Researcher: The target is the bacterial twitching motility protein PilT: MKLLLDTHAFLWWITGSEHLSEPARAAIADGANEVYFSAASGWELAIKASLGRVVLPDALEEFMSEQLATNGFDVLPIHLRHALGVRGLPDLHRDPFDRILIAQAIAEGMSLVSGDPRITQYRADVLW

The starting nanobody, numbered sequentially, is: EVQLVESGGGLVQAGDSLRLSCTASGRTRFIQGMAWFRQAPGKEREFVSVIIFKDGRTDYADSVRGRFSISADSAKNTVYLQMNSLKPEDTAVYYCAVLLVKLDPYLGDPSDYQHWGQGTQVTVSS

Here is the predicted structure of the unmutated complex.
Amino acid sequence: MKLLLDTHAFLWWITGSEHLSEPARAAIADGANEVYFSAASGWELAIKASLGRVVLPDALEEFMSEQLATNGFDVLPIHLRHALGVRGLPDLHRDPFDRILIAQAIAEGMSLVSGDPRITQYRADVLW
Amino acid sequence: EVQLVESGGGLVQAGDSLRLSCTASGRTRFIQGMAWFRQAPGKEREFVSVIIFKDGRTDYADSVRGRFSISADSAKNTVYLQMNSLKPEDTAVYYCAVLLVKLDPYLGDPSDYQHWGQGTQVTVSS
Repeated sequence: MKLLLDTHAFLWWITGSEHLSEPARAAIADGANEVYFSAASGWELAIKASLGRVVLPDALEEFMSEQLATNGFDVLPIHLRHALGVRGLPDLHRDPFDRILIAQAIAEGMSLVSGDPRITQYRADVLW
Repeated sequence: EVQLVESGGGLVQAGDSLRLSCTASGRTRFIQGMAWFRQAPGKEREFVSVIIFKDGRTDYADSVRGRFSISADSAKNTVYLQMNSLKPEDTAVYYCAVLLVKLDPYLGDPSDYQHWGQGTQVTVSS
């Protein structure tokens, strides 16, 4: 199974947080699954760090590279088809980072790992 | 890995002061802040105080605000807790914890801290 992590699921996994659901934890830990981190989540983290809204390392690129390698997560780049696919999503909410992740999950046939109930209203396969 | 060593605990009388310290070692380059939590017998671990190294931002539990003061030497990955006007209710094992990443402003949730010390006992007799 191919898993696409939302930004919070990624952070909860790397910090060992109990906020990550047990089904999500089991799926990410399962070596049969391919786990992806989107460049869109990297973009979201960079914006939030620059705005002072979050506590993140100043050496964010080094931190992310180390975490992705340690956890064996693949990076999913944003392709034009992902960005344009956002146009086909219903206007159920306005978070552009959620919307690009949903479009990526649909386009790449991935299960989106997210605890956000608003995302379950889309056509994407959501695991939580 | 990150290792945390607390020191400075002990037995004191109500009204006395203590100063705790905690030093992080090992893979410390991504530590963004350090916190103190405490656990009294039969109770859950509770937030005491936190300091964020980058901007010196601090926060305190209401039960200790005005009596406890947190400070840091971020170059040494060391945090201090000055505890003044101690009360018997402050009796607990005090734990040091490190913060690597946090996406929301509330810093008092123990589940968001990745590495913990073994704890140091503080006992306040009346």

Where does it sit?

Modeller: It covers the target's Leu11 to His19, Val54 to Asp58, and the helix bearing Phe63 and Glu66. Structures and binding effects are all model predictions, so experiments could disagree.

Researcher: The nanobody's CDR1 Phe30 rests against target Pro57 and Phe63. Predicted verdict on Phe30 to Lys?

Modeller: Strongly detrimental. No reliable pose emerges, probably because a charged side chain cannot replace the ring on that hydrophobic patch.

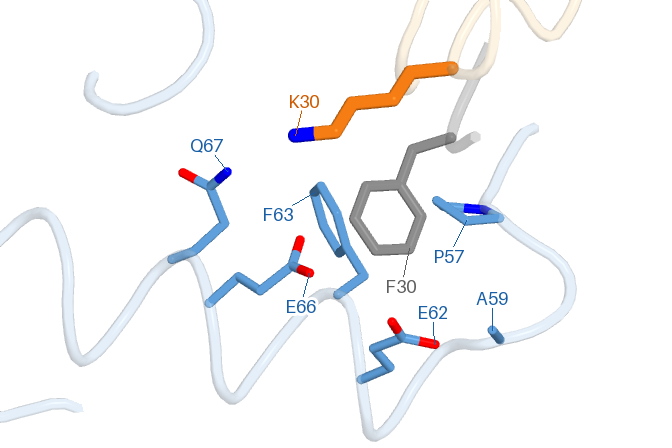
Phe30 to Lys near target Pro57 and Phe63, with the old side chain gray, the new orange and the target blue. Here and below, any dashes link polar atoms that lie close in one sampled model; the text follows the consensus of the predictions, so the two can differ.

Researcher: CDR3 Leu100 grazes target Val55 and Pro57. In the model, does Leu100 to Glu tighten or loosen the complex?

Modeller: It tightens it, and this design becomes the parent. Glu100 still only brushes the target, so its contacts don't explain the gain. Elsewhere, nanobody Asp112 gains a hydrogen bond to target Ser17.

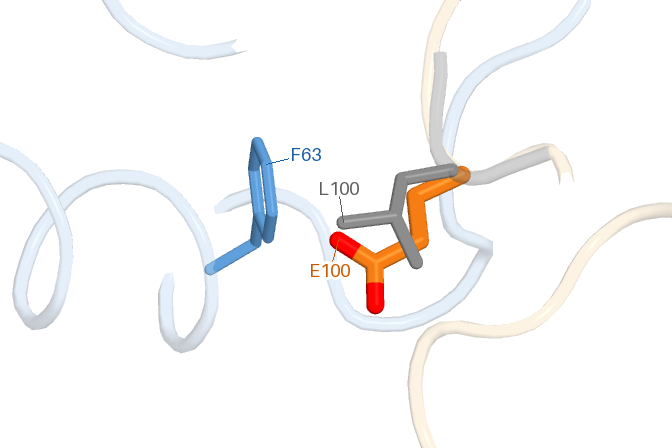
Leu100 to Glu beside target Phe63.

Researcher: CDR3 Leu103 nestles among target His8, Leu11, Leu45, Lys48 and Val54; Tyr106 has no lasting contact. Say whether Leu103 to Phe with Tyr106 to Asp raises predicted binding.

Modeller: It doesn't; binding is about flat, so the parent stays. Phe103 keeps those partners and adds Thr7, suggesting room for a ring. Asp106 engages nothing.

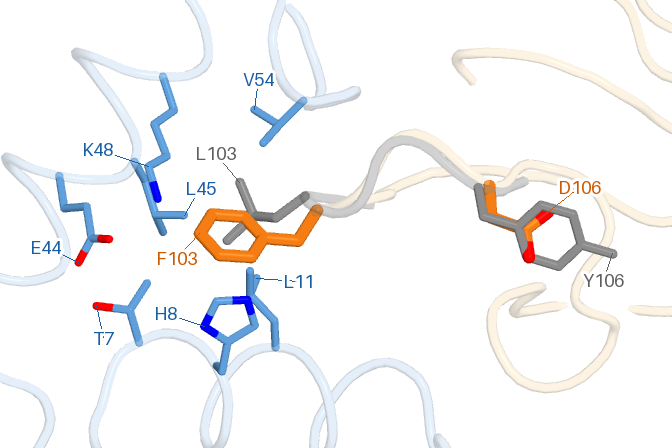
Leu103 to Phe and Tyr106 to Asp, with target His8, Leu11 and Val54.

Researcher: Phe30 now also meets target Glu62, and CDR3 Val101 sits against Leu11, Leu56, Pro57 and Phe63. Computed verdict on Phe30 to Asn with Val101 to Pro?

Modeller: Strongly detrimental, with no dependable pose. Asparagine gives up aromatic packing and proline constrains the loop; either could be responsible.

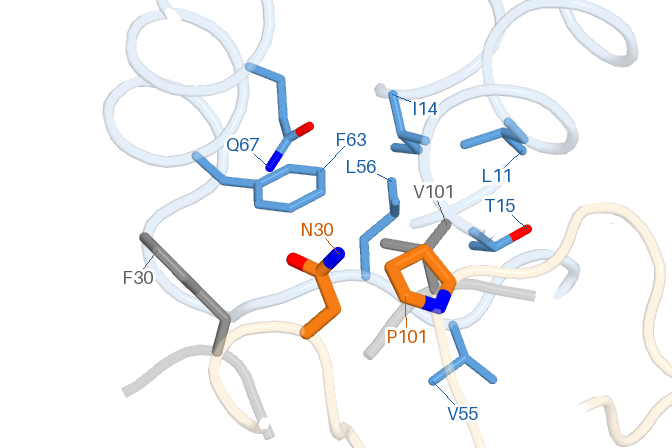
Val101 to Pro and Phe30 to Asn, with target Leu11, Leu56 and Phe63.

Researcher: CDR1 Arg27 forms a salt bridge with target Glu66. Does Arg27 to Tyr with Val101 to Ala tighten or loosen the modelled complex?

Modeller: It loosens it, and the pose is uncertain. Losing the charge pair or shrinking a hydrophobic contact might each explain that.

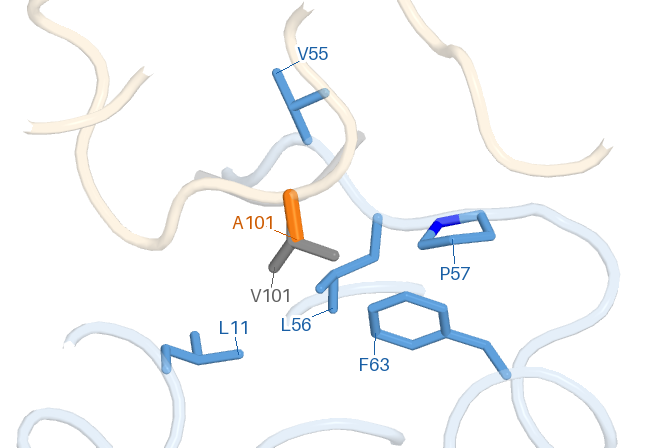
Val101 to Ala among target Leu11, Leu56 and Phe63.

Researcher: CDR3 Asp112 hydrogen-bonds to target Ser17. Say whether Asp112 to Phe raises predicted binding.

Modeller: It doesn't; it lowers it, leaving no clear pose. Phenylalanine's side chain cannot accept that bond, which likely matters at this polar edge.

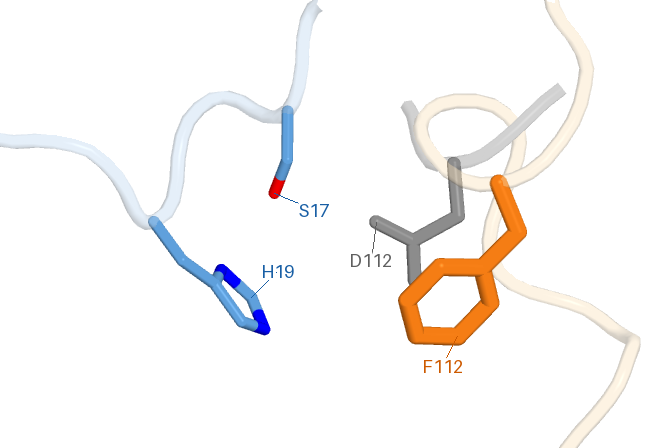
Asp112 to Phe near target Ser17 and His19.

Researcher: Nanobody Ser111 leans on target Glu18, Asp104 skims His8, and CDR2 Asp55 has no stable partner. Predicted verdict on Asp55 to Tyr, Asp104 to Glu, Ser111 to Thr and Asp112 to Glu?

Modeller: Detrimental. Thr111 only grazes target Thr15, and the others make no lasting contact. The Ser17 bond disappears, as does nanobody Lys54's salt bridge to target Asp58. No one mutation can be blamed.

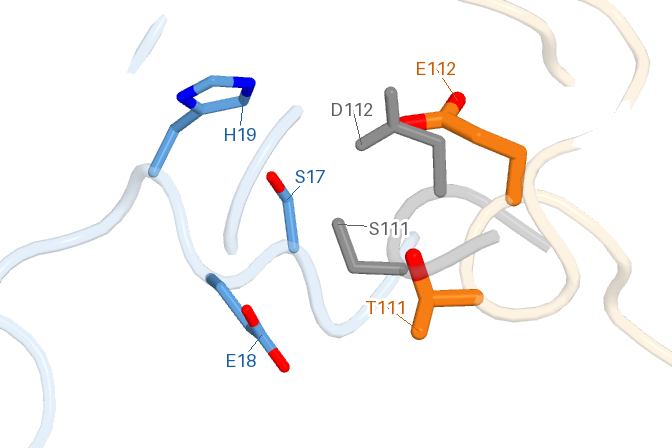
Ser111 to Thr and Asp112 to Glu beside target Ser17, Glu18 and His19.

Researcher: Back to Leu103, against target Leu11 and Val54. In the model, does Leu103 to Asp tighten or loosen things?

Modeller: It loosens them. Asp103 keeps Leu11 and hydrogen-bonds to target Trp12, but loses its other partners. One bond probably cannot repay putting a charge in largely hydrophobic surroundings.

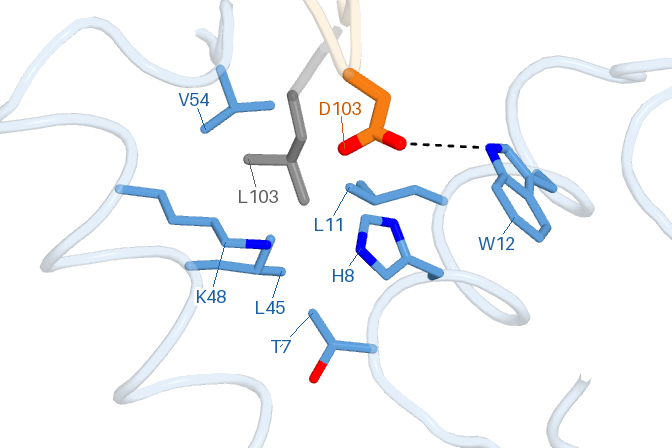
Leu103 to Asp among target Leu11, Trp12 and Val54.

Researcher: Ser111 and Asp112 face target Glu18 and Ser17. Say whether Ser111 to Asn with Asp112 to Thr raises computed binding.

Modeller: It doesn't; it lowers it. Asn111 brushes Thr15 and Glu18, while Thr112 loses the Ser17 bond. Looser contact with this loop may be the cause.

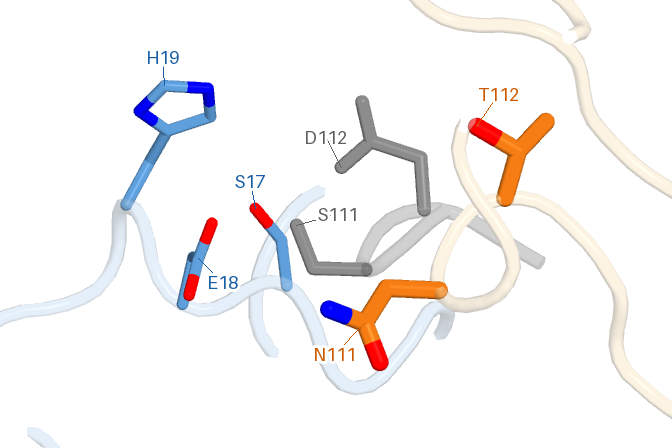
Ser111 to Asn and Asp112 to Thr near target Ser17 and Glu18.

Researcher: CDR2 Arg57 skims target Val55, and Val101 occupies the patch around Leu56. Predicted verdict on Arg57 to Trp with Val101 to Trp?

Modeller: Strongly detrimental, without a trustworthy pose. Tryptophan may be too bulky at 101, though the other mutation could contribute.

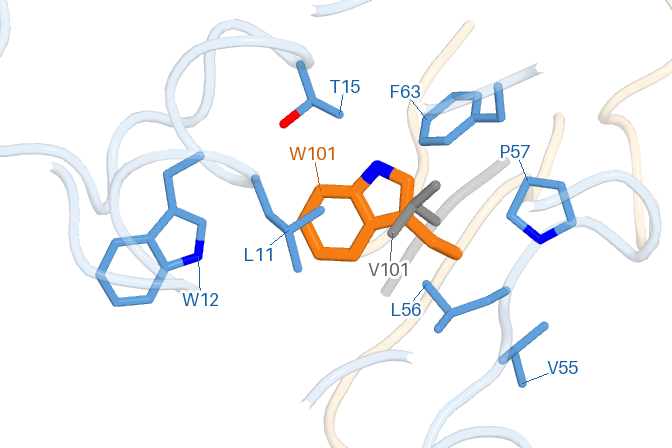
Val101 to Trp among target Leu11, Leu56 and Phe63.

Researcher: CDR3 Gln114 lies against target Thr15; Arg27, Leu103 and Asp112 hold Glu66, the Leu11 pocket and Ser17. Do Arg27 to Phe, Leu103 to Ala, Asp112 to Pro and Gln114 to Glu together tighten or loosen the modelled complex?

Modeller: They loosen it greatly, and no pose is convincing. Removing a salt bridge, hydrophobic bulk and a hydrogen bond at once is presumably too much.

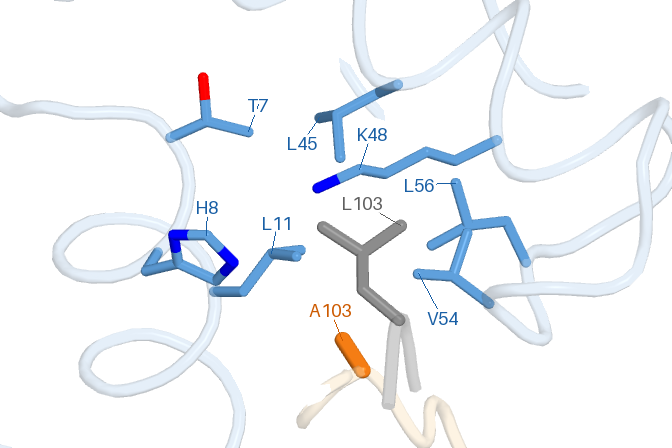
Leu103 to Ala near target Leu11, Leu45 and Val54.

Researcher: CDR3 Lys102 lies on target Val55, and their backbones hydrogen-bond. Say whether Lys102 to Val, Ser111 to Gly, Asp112 to Glu and Gln114 to Leu raise predicted binding.

Modeller: They do, giving a new parent. Val102 keeps both Val55 interactions, Gly111 makes backbone hydrogen bonds with target Ser17 and Glu18, Glu112 bonds to and rests on Ser17, and Leu114 grazes Ile14 to Gly16. Glycine may let the loops approach more closely. Credit belongs to the set, especially as Glu112 also appeared in a losing design.

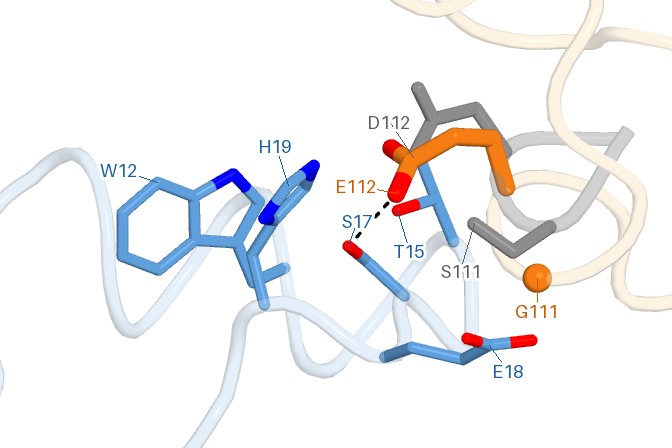
Ser111 to Gly and Asp112 to Glu beside target Ser17 and Glu18.

Researcher: Leu114's contact with target Ile14, Thr15 and Gly16 is light. Computed verdict on Leu114 to Asn?

Modeller: Strongly detrimental. Yet Asn114 hydrogen-bonds to Ile14's backbone and presses on Thr15, so the contacts don't explain it. Stripping water from the amide may cost more than the bond returns.

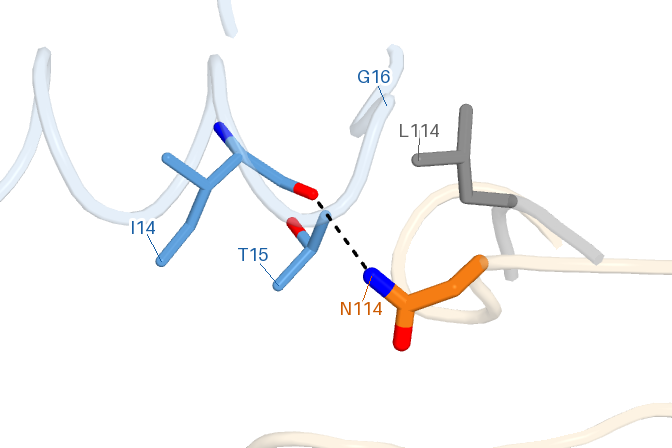
Leu114 to Asn near target Ile14, Thr15 and Gly16.

Researcher: In this parent, Arg29 pairs with target Glu62 and Glu66, Gln32 covers Val55 to Pro57, Tyr106 meets His19, and Gly111 bonds to Ser17 and Glu18. Do Arg29 to Gly, Gln32 to Lys, Tyr106 to Pro and Gly111 to Tyr tighten or loosen the predicted complex?

Modeller: They loosen it sharply, with no reliable pose. Lost salt bridges and crowding at 111 are plausible causes, but cannot be separated from the rest.

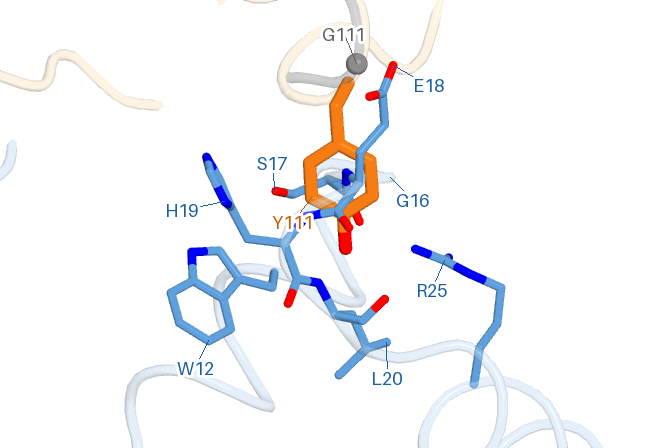
Gly111 to Tyr, laid onto the earlier design's pose, near target Ser17, Glu18 and His19.

Researcher: Leu103 now touches target Leu11 and Val54. Say whether Leu103 to Phe alone raises predicted binding.

Modeller: It doesn't; binding is roughly flat, and leucine stays. The ring adds target His8 and Trp12, but nanobody Val101 and Glu112 lose some packing, which may offset that.

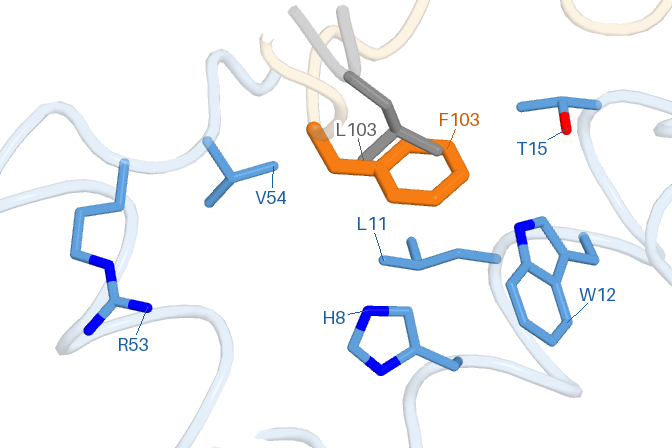
Leu103 to Phe among target His8, Leu11, Trp12 and Val54.

Researcher: CDR1 Gln32 spans target Val55, Leu56 and Pro57; CDR3 Pro110 has no lasting contact. Predicted verdict on Gln32 to Val with Pro110 to Ala?

Modeller: Beneficial, and both carry forward. Val32 sits on Val55 and Pro57, while Ala110 stays clear. Valine plausibly suits that nonpolar surface, though removing proline could also relax CDR3.

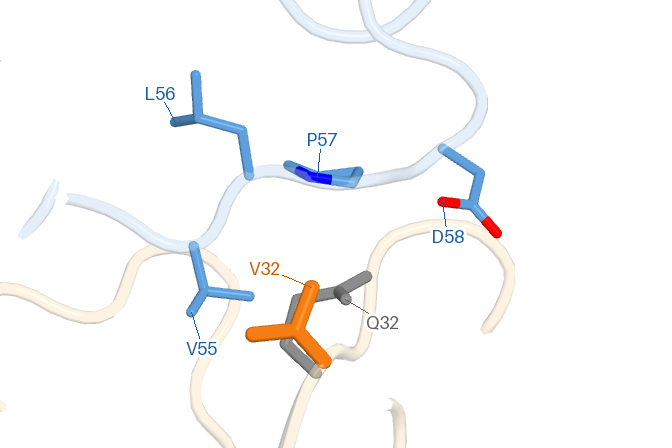
Gln32 to Val beside target Val55, Leu56 and Pro57.

Researcher: Phe30 now touches target Pro57, Glu62, Phe63 and Glu66; Gly111 only brushes Gly16 to Glu18; Leu114 rests on Thr15 and Gly16. Does Phe30 to Leu, with the reversions Val32 to Gln, Gly111 to Ser and Leu114 to Gln, tighten or loosen the modelled complex?

Modeller: It loosens it greatly, and the pose shifts. Leu30 keeps only Phe63, Gln32 bonds to Val55's backbone, Ser111 skims His19 and Gln114 moves to Ser17. The nanobody's salt bridges from Arg27 to Glu66 and Arg29 to Glu62 vanish, suggesting the combination unseats CDR1.

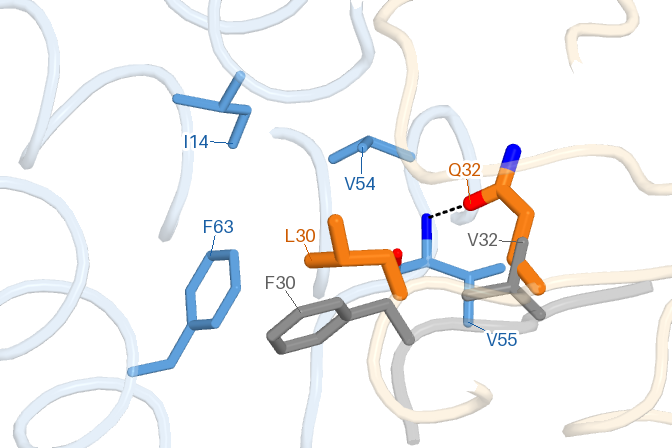
Phe30 to Leu and Val32 to Gln near target Val55 and Phe63, with the old binder laid onto the new pose.

Researcher: Which design is best overall?

Modeller: The one carrying Val32, Glu100, Val102, Ala110, Gly111, Glu112 and Leu114. Its predicted binding is far better than the start's, with moderate confidence in the interface: EVQLVESGGGLVQAGDSLRLSCTASGRTRFIVGMAWFRQAPGKEREFVSVIIFKDGRTDYADSVRGRFSISADSAKNTVYLQMNSLKPEDTAVYYCAVLEVVLDPYLGDAGEYLHWGQGTQVTVSS

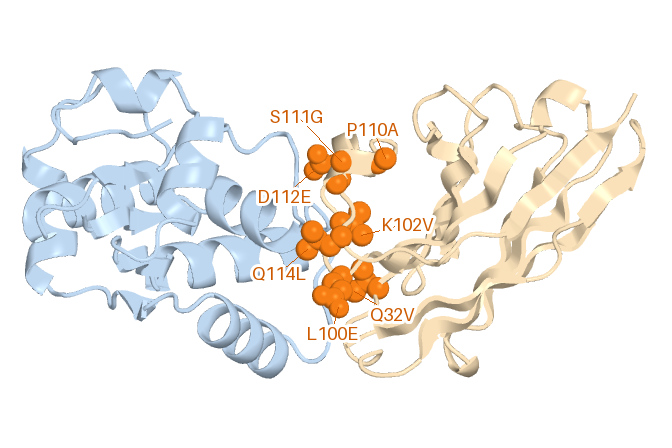
The final complex, target pale blue and nanobody pale orange, with changed side chains as orange spheres.

Researcher: What does this target want from a binder?

Modeller: The predictions favor hydrophobic cover of the target's Leu11, Val55 to Pro57 and Phe63: phenylalanine at nanobody position 30, leucine or phenylalanine at 103, and valines at 32, 101 and 102, with 102's backbone bonded to Val55. Around that, they favor arginines at 27 and 29 facing target Glu62 and Glu66, glutamate at 100, glycine at 111, an acid at 112 reaching Ser17, and leucine at 114. Several preferences rest only on combined mutations. The clearest things to avoid are lysine at 30, aspartate at 103, phenylalanine at 112 and asparagine at 114.